# Shaping a minibinder against a DUF552 protein

The starting design is a 65-residue minibinder that lays its third helix against a DUF552 domain-containing protein from the TACK group of archaea. Every structure and outcome described here is computed rather than measured.

Target sequence: MTEQQVSLDEELRMLREIENEVQSILKKSRKDRREINERVYYFKLNNLNRLDDIWKVIEEMNVILISLDGLGLNDLKNFITELKKRVSDENIYLIRWPILLILPRHMKLIIHD

Starting design: SMSLEEFKKNFKGSPAVKKAIVRVVEENKDKMSEKEQEQFIDILIDFFEGDGEKNIKLLNEPPPQ

Along binder helix 3, E36, Q39, F40 and I43 gather around target L73, while F47 reaches a hydrophobic patch around target I80. The backbones of binder D46, F47 and E49 hydrogen-bond to target K84. Binder V24, in helix 2, rests on target W97, and binder K57, in the C-terminal loop, meets target I111. This design is the initial running best, and each variant is built on the running best and compared with it.

## Helices 2 and 3 and the adjoining loop

What happens with L44->Y and E49->R? L44 in helix 3 grazes target W97, and E49 in the loop bonds to target K84 through its backbone. The variant ranks far worse. It has no reliable pose; tyrosine may crowd the interface, or arginine may repel the target lysine.

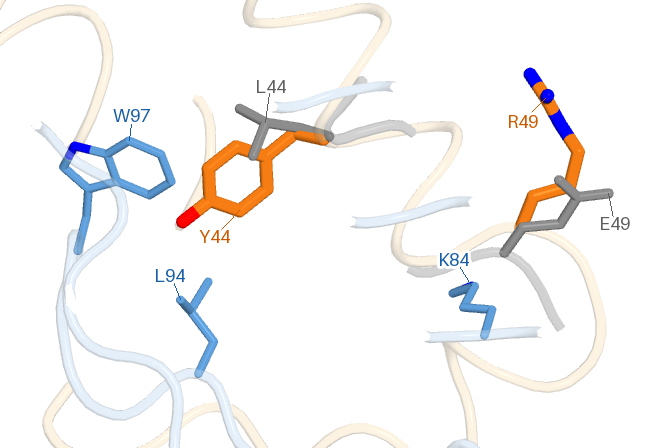
L44->Y and E49->R near target K84, L94 and W97, with old side chains gray, new ones orange and target residues blue. The close-ups each come from a single predicted structure, whose polar contacts are dashed; a bond that most other predictions lack is treated as absent in the text.

How do V24->K and P62->V fare? V24 rests on target W97, while P62 in the loop has no lasting partner. The predicted effect is strongly negative, and the binder's placement becomes uncertain. Burying a charge at position 24 is a plausible cause, though the mutations are not separated.

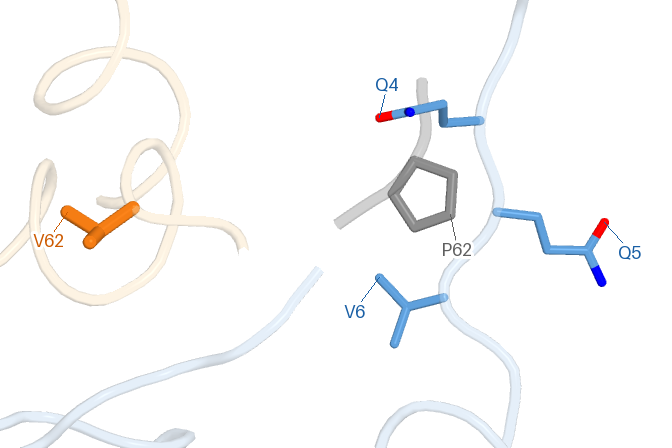
P62->V, overlaid on the earlier pose, with target Q4, Q5 and V6.

What if F40->Y and F47->Y add a hydroxyl to each ring? F40 contacts target L73, L76 and W97; F47 contacts target I80, I92, L94 and L100. The pair is predicted to diminish binding sharply. No dependable pose emerges, perhaps because a hydroxyl is costly to bury in either nonpolar patch.

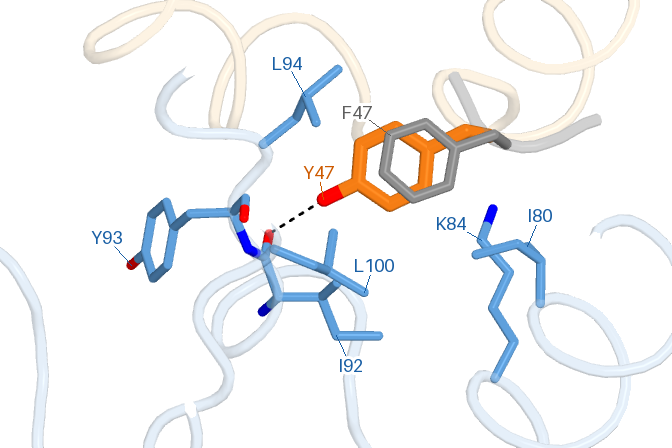
F47->Y with target I80, K84, I92, Y93, L94 and L100.

What follows from N28->R, F40->I, L58->S and E61->I? N28 in helix 2 brushes target W97, which F40 also contacts. In the loop, L58 grazes target I95 and E61 has no regular contact. This variant ranks worse and cannot be placed reliably. Losing the ring at 40 is one possible reason among several.

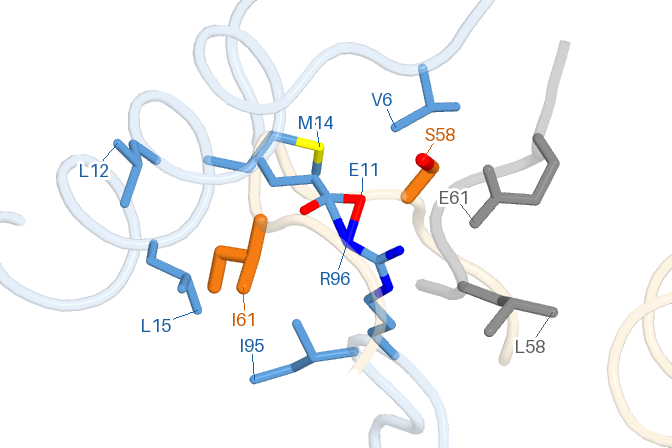
E61->I and L58->S, overlaid on the earlier pose, with target V6, E11, L12, M14, L15, I95 and R96.

## The patch around target I80

What does F47->E do on its own? The old ring sits near the end of helix 3, among target I80, I92, L94 and L100. Predicted binding falls steeply, with no settled pose. A carboxylate probably suits this greasy patch poorly, even with target K84 nearby.

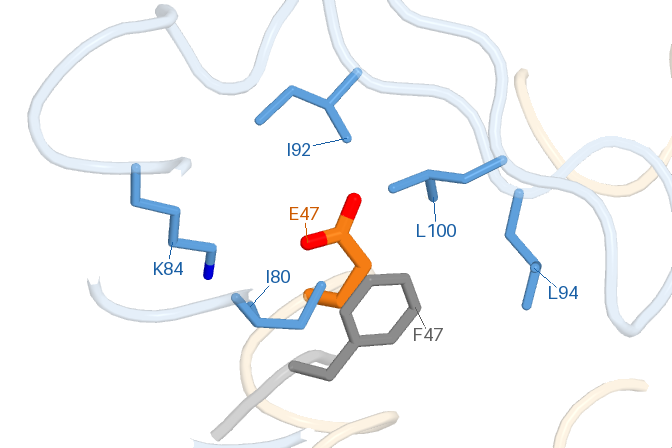
F47->E with target I80, K84, I92, L94 and L100.

And F47->S, which swaps the ring in that same patch for a small, neutral side chain? It ranks far worse. The pose is unresolved, and serine is likely too short and polar to cover the surface.

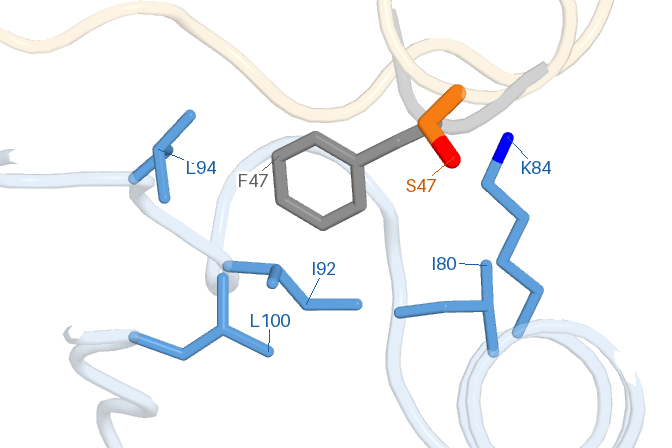
F47->S with target I80, K84, I92, L94 and L100.

How about F47->M with E53->Y? F47 occupies the hydrophobic patch, and E53 in the loop makes no consistent contact. The variant ranks better and becomes the running best, carrying both mutations forward. In a shifted pose, M47 rests on target I80, Y53 skims target I92, and binder N55 meets target Y93. Binder E49 loses its bond to target K84, and binder K57 leaves target I111. Flexible, nonpolar methionine may let the helix settle more comfortably, but neither mutation can be credited alone.

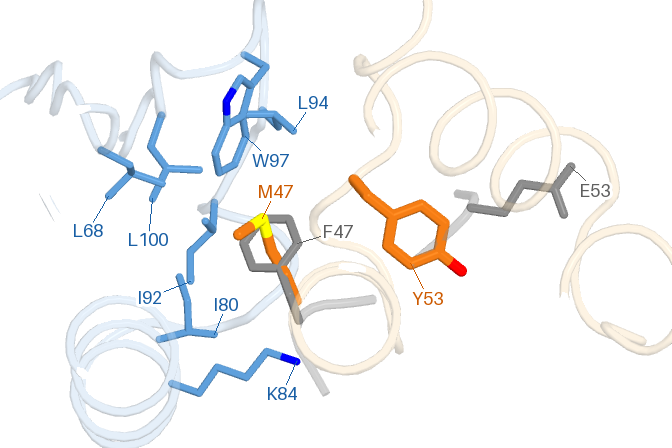
F47->M and E53->Y with target L68, I80, K84, I92, L94, W97 and L100.

## The face of helix 3 and its edges

What does I43->V do by removing one carbon? I43 lies against target L73, L76 and K77. The predicted effect is strongly negative. With no trustworthy pose, the reason is an inference: valine may be too short to maintain the packing between helices.

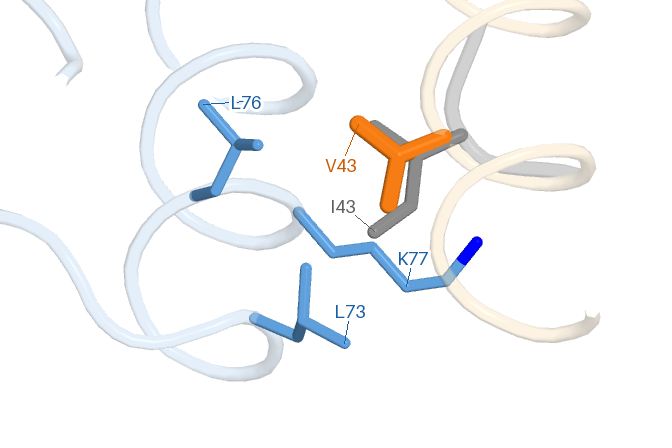
I43->V with target L73, L76 and K77.

Where do F40->W and M47->G lead? F40 spans target L73, L76 and W97, and M47 touches target I80. The variant ranks far worse, and its pose is uncertain. Tryptophan may overfill its site, while glycine removes a contact and tends to destabilize helices.

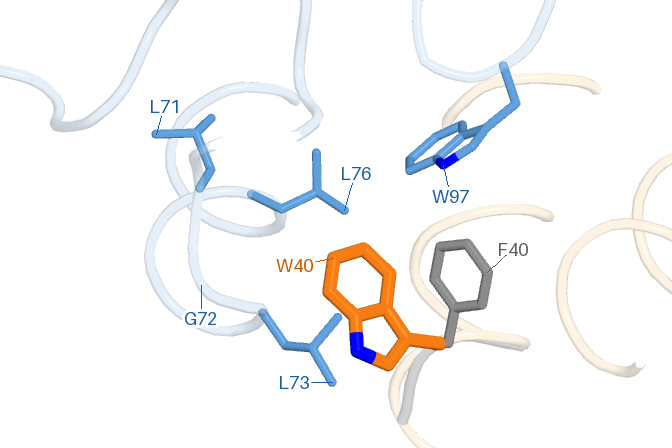
F40->W, overlaid on the earlier pose, with target L71, G72, L73, L76 and W97.

What comes of Q39->I and G50->Y? Q39 leans on target L73 and hydrogen-bonds to target N74; G50 in the loop brushes target D89. Together they are predicted to diminish binding. The pose shifts, I39 keeps the leucine contact without the hydrogen bond, and Y50 presses on target D89. Isoleucine's branching near the backbone or the loss of glycine's flexibility could be responsible.

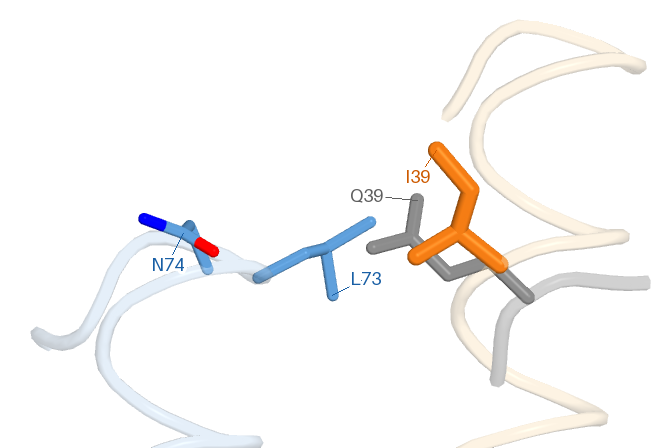
Q39->I with target L73 and N74.

How does the combination F40->Y, M47->F, N55->D and I56->P compare? F40 contacts target L73, L76 and W97, and M47 target I80. In the loop, N55 meets target Y93 and I56 skims target L94 and I95. It ranks far worse, without a reliable pose. A buried hydroxyl or a proline-constrained loop might contribute, but the causes are entangled.

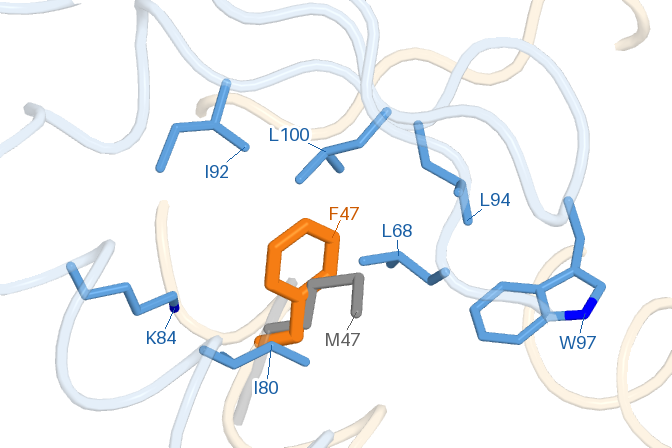
M47->F with target L68, I80, K84, I92, L94, W97 and L100.

What happens when E36->K reverses a charge? E36, early in helix 3, lies against target L73. The predicted effect is negative. K36 keeps that contact in a shifted pose, and binder K57 gains a backbone hydrogen bond with target L94. These contacts do not explain the decline.

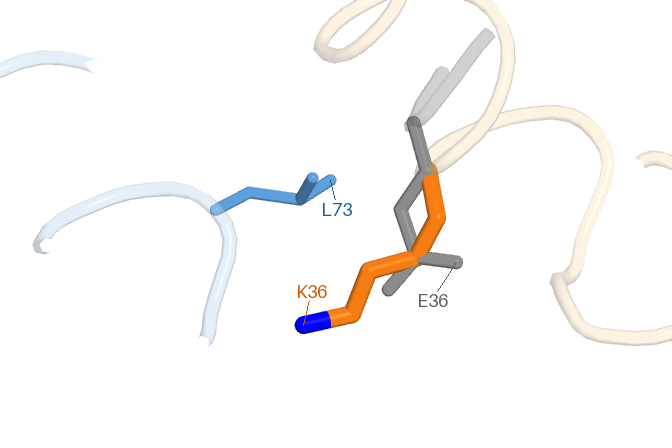
E36->K beside target L73.

What about F40->W paired with E49->D? F40 sits among target L73, L76 and W97, while E49 now only grazes target K84 and D89. Binding is predicted to diminish greatly, and no clear pose remains. Both variants containing W40 fare badly, which suggests crowding, though neither isolates it.

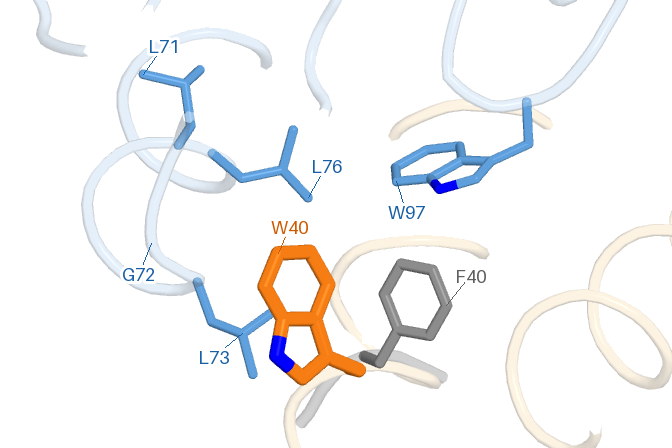
F40->W, superimposed on the earlier pose, with target L71, G72, L73, L76 and W97.

How do E36->L and D51->N rank? E36 touches target L73, and D51 in the loop lies near the similarly charged target E90. They rank far worse, leaving the pose in doubt. The old contacts offer no explanation, since both mutations look chemically reasonable.

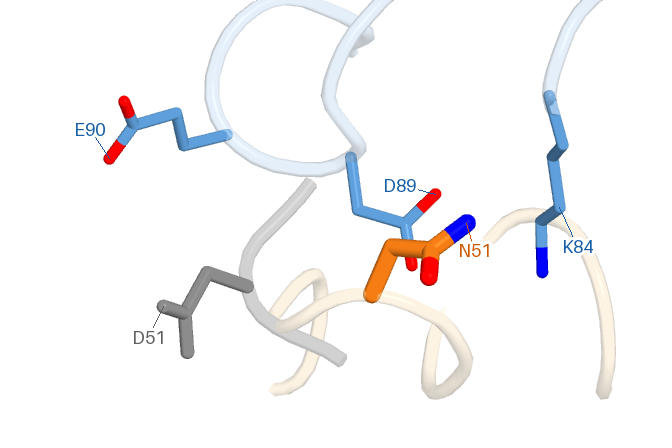
D51->N, overlaid on the earlier pose, with target K84, D89 and E90.

What results from M32->L, I43->Q, M47->F and E49->S? M32, just before helix 3, grazes target L73; I43 contacts target L73, L76 and K77; M47 meets target I80; and E49 brushes target K84 and D89. The predicted effect is strongly negative. In a different pose, L32 rests on target L73, F47 contacts target I80, L83, K84, I92 and L100, and S49 skims target D89. Q43 touches target I80 and hydrogen-bonds to target T81 and the target K77 backbone. These new contacts may fail to replace the hydrophobic fit of I43.

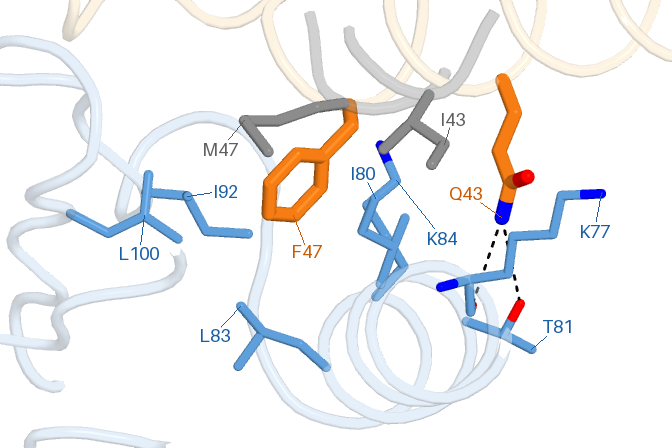
M47->F and I43->Q with target K77, I80, T81, L83, K84, I92 and L100.

## The target strand and neighboring W97

What do Q39->L, E49->S, K54->H and L58->Y bring? Q39 contacts target L73 and N74, and E49 brushes target K84 and D89. In the loop, K54 grazes target I111 and L58 rests against it. The set is predicted to boost binding, and all four mutations enter the running best. As the pose shifts, L39 keeps only target L73, the S49 backbone bonds to target K84, and H54 has no stable partner. Y58 lies against target R96, which binder L59 leaves. An aromatic ring suits arginine's flat end, and leucine suits a helix, so either may help, though no mutation is isolated.

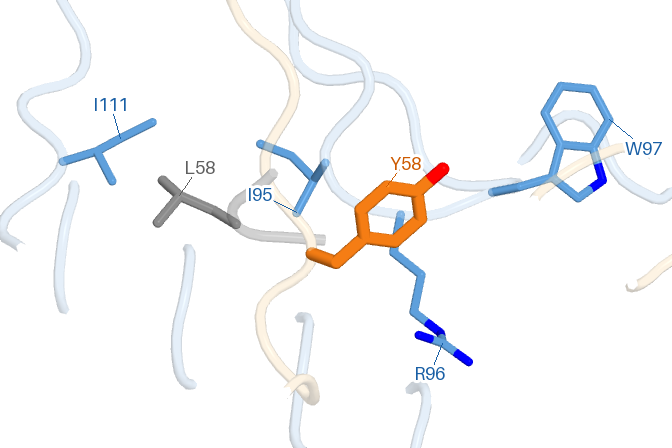
L58->Y with target I95, R96, W97 and I111.

What does V24->I do by adding one carbon? V24 in helix 2 rests on target W97. The variant ranks better and becomes the running best. I24 keeps the same partner, probably covering the indole ring more fully.

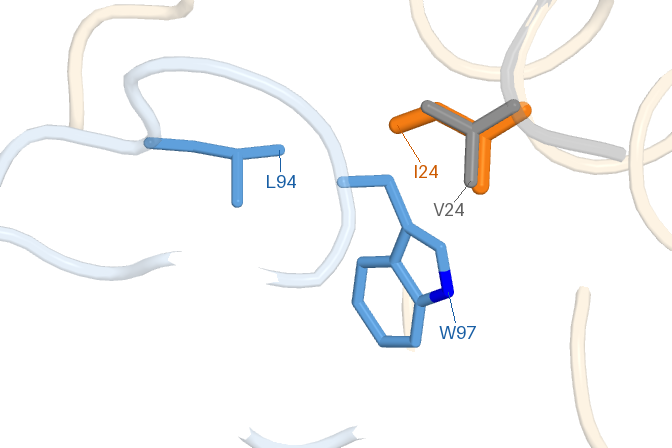
V24->I with target L94 and W97.

## The whole interface

The overall best carries V24->I, Q39->L, F47->M, E49->S, E53->Y, K54->H and L58->Y. It ranks far better than the start, and its interface is predicted with confidence.

Final sequence: SMSLEEFKKNFKGSPAVKKAIVRIVEENKDKMSEKEQELFIDILIDMFSGDGYHNIKYLNEPPPQ

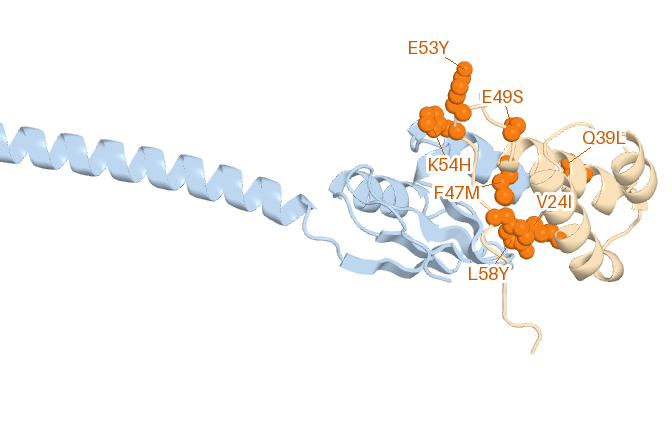
The final complex, with the target pale blue, the binder pale orange and side chains that differ from the start as orange spheres.

The predictions favor a closely fitted hydrophobic face on the binder: phenylalanine at 40 and isoleucine at 43 against target L73 and L76, and isoleucine at 24, alongside L44, against target W97. Position 47 calls for a sizable nonpolar side chain facing target I80, with methionine in the best designs. At the rim, glutamate is preferred to lysine at 36, and leucine is accepted at 39.

In the best model, the backbone at the end of helix 3 hydrogen-bonds to target K84. Binder residues 56 to 60 follow the target strand, making backbone hydrogen bonds with target L94 and I95 and placing a tyrosine against target R96.

The clearest things to avoid are shortening binder I43 to valine and putting an acidic or small polar residue at 47. The predictions also disfavor replacing binder F40 or placing lysine at 24, although that evidence comes only from combined mutations.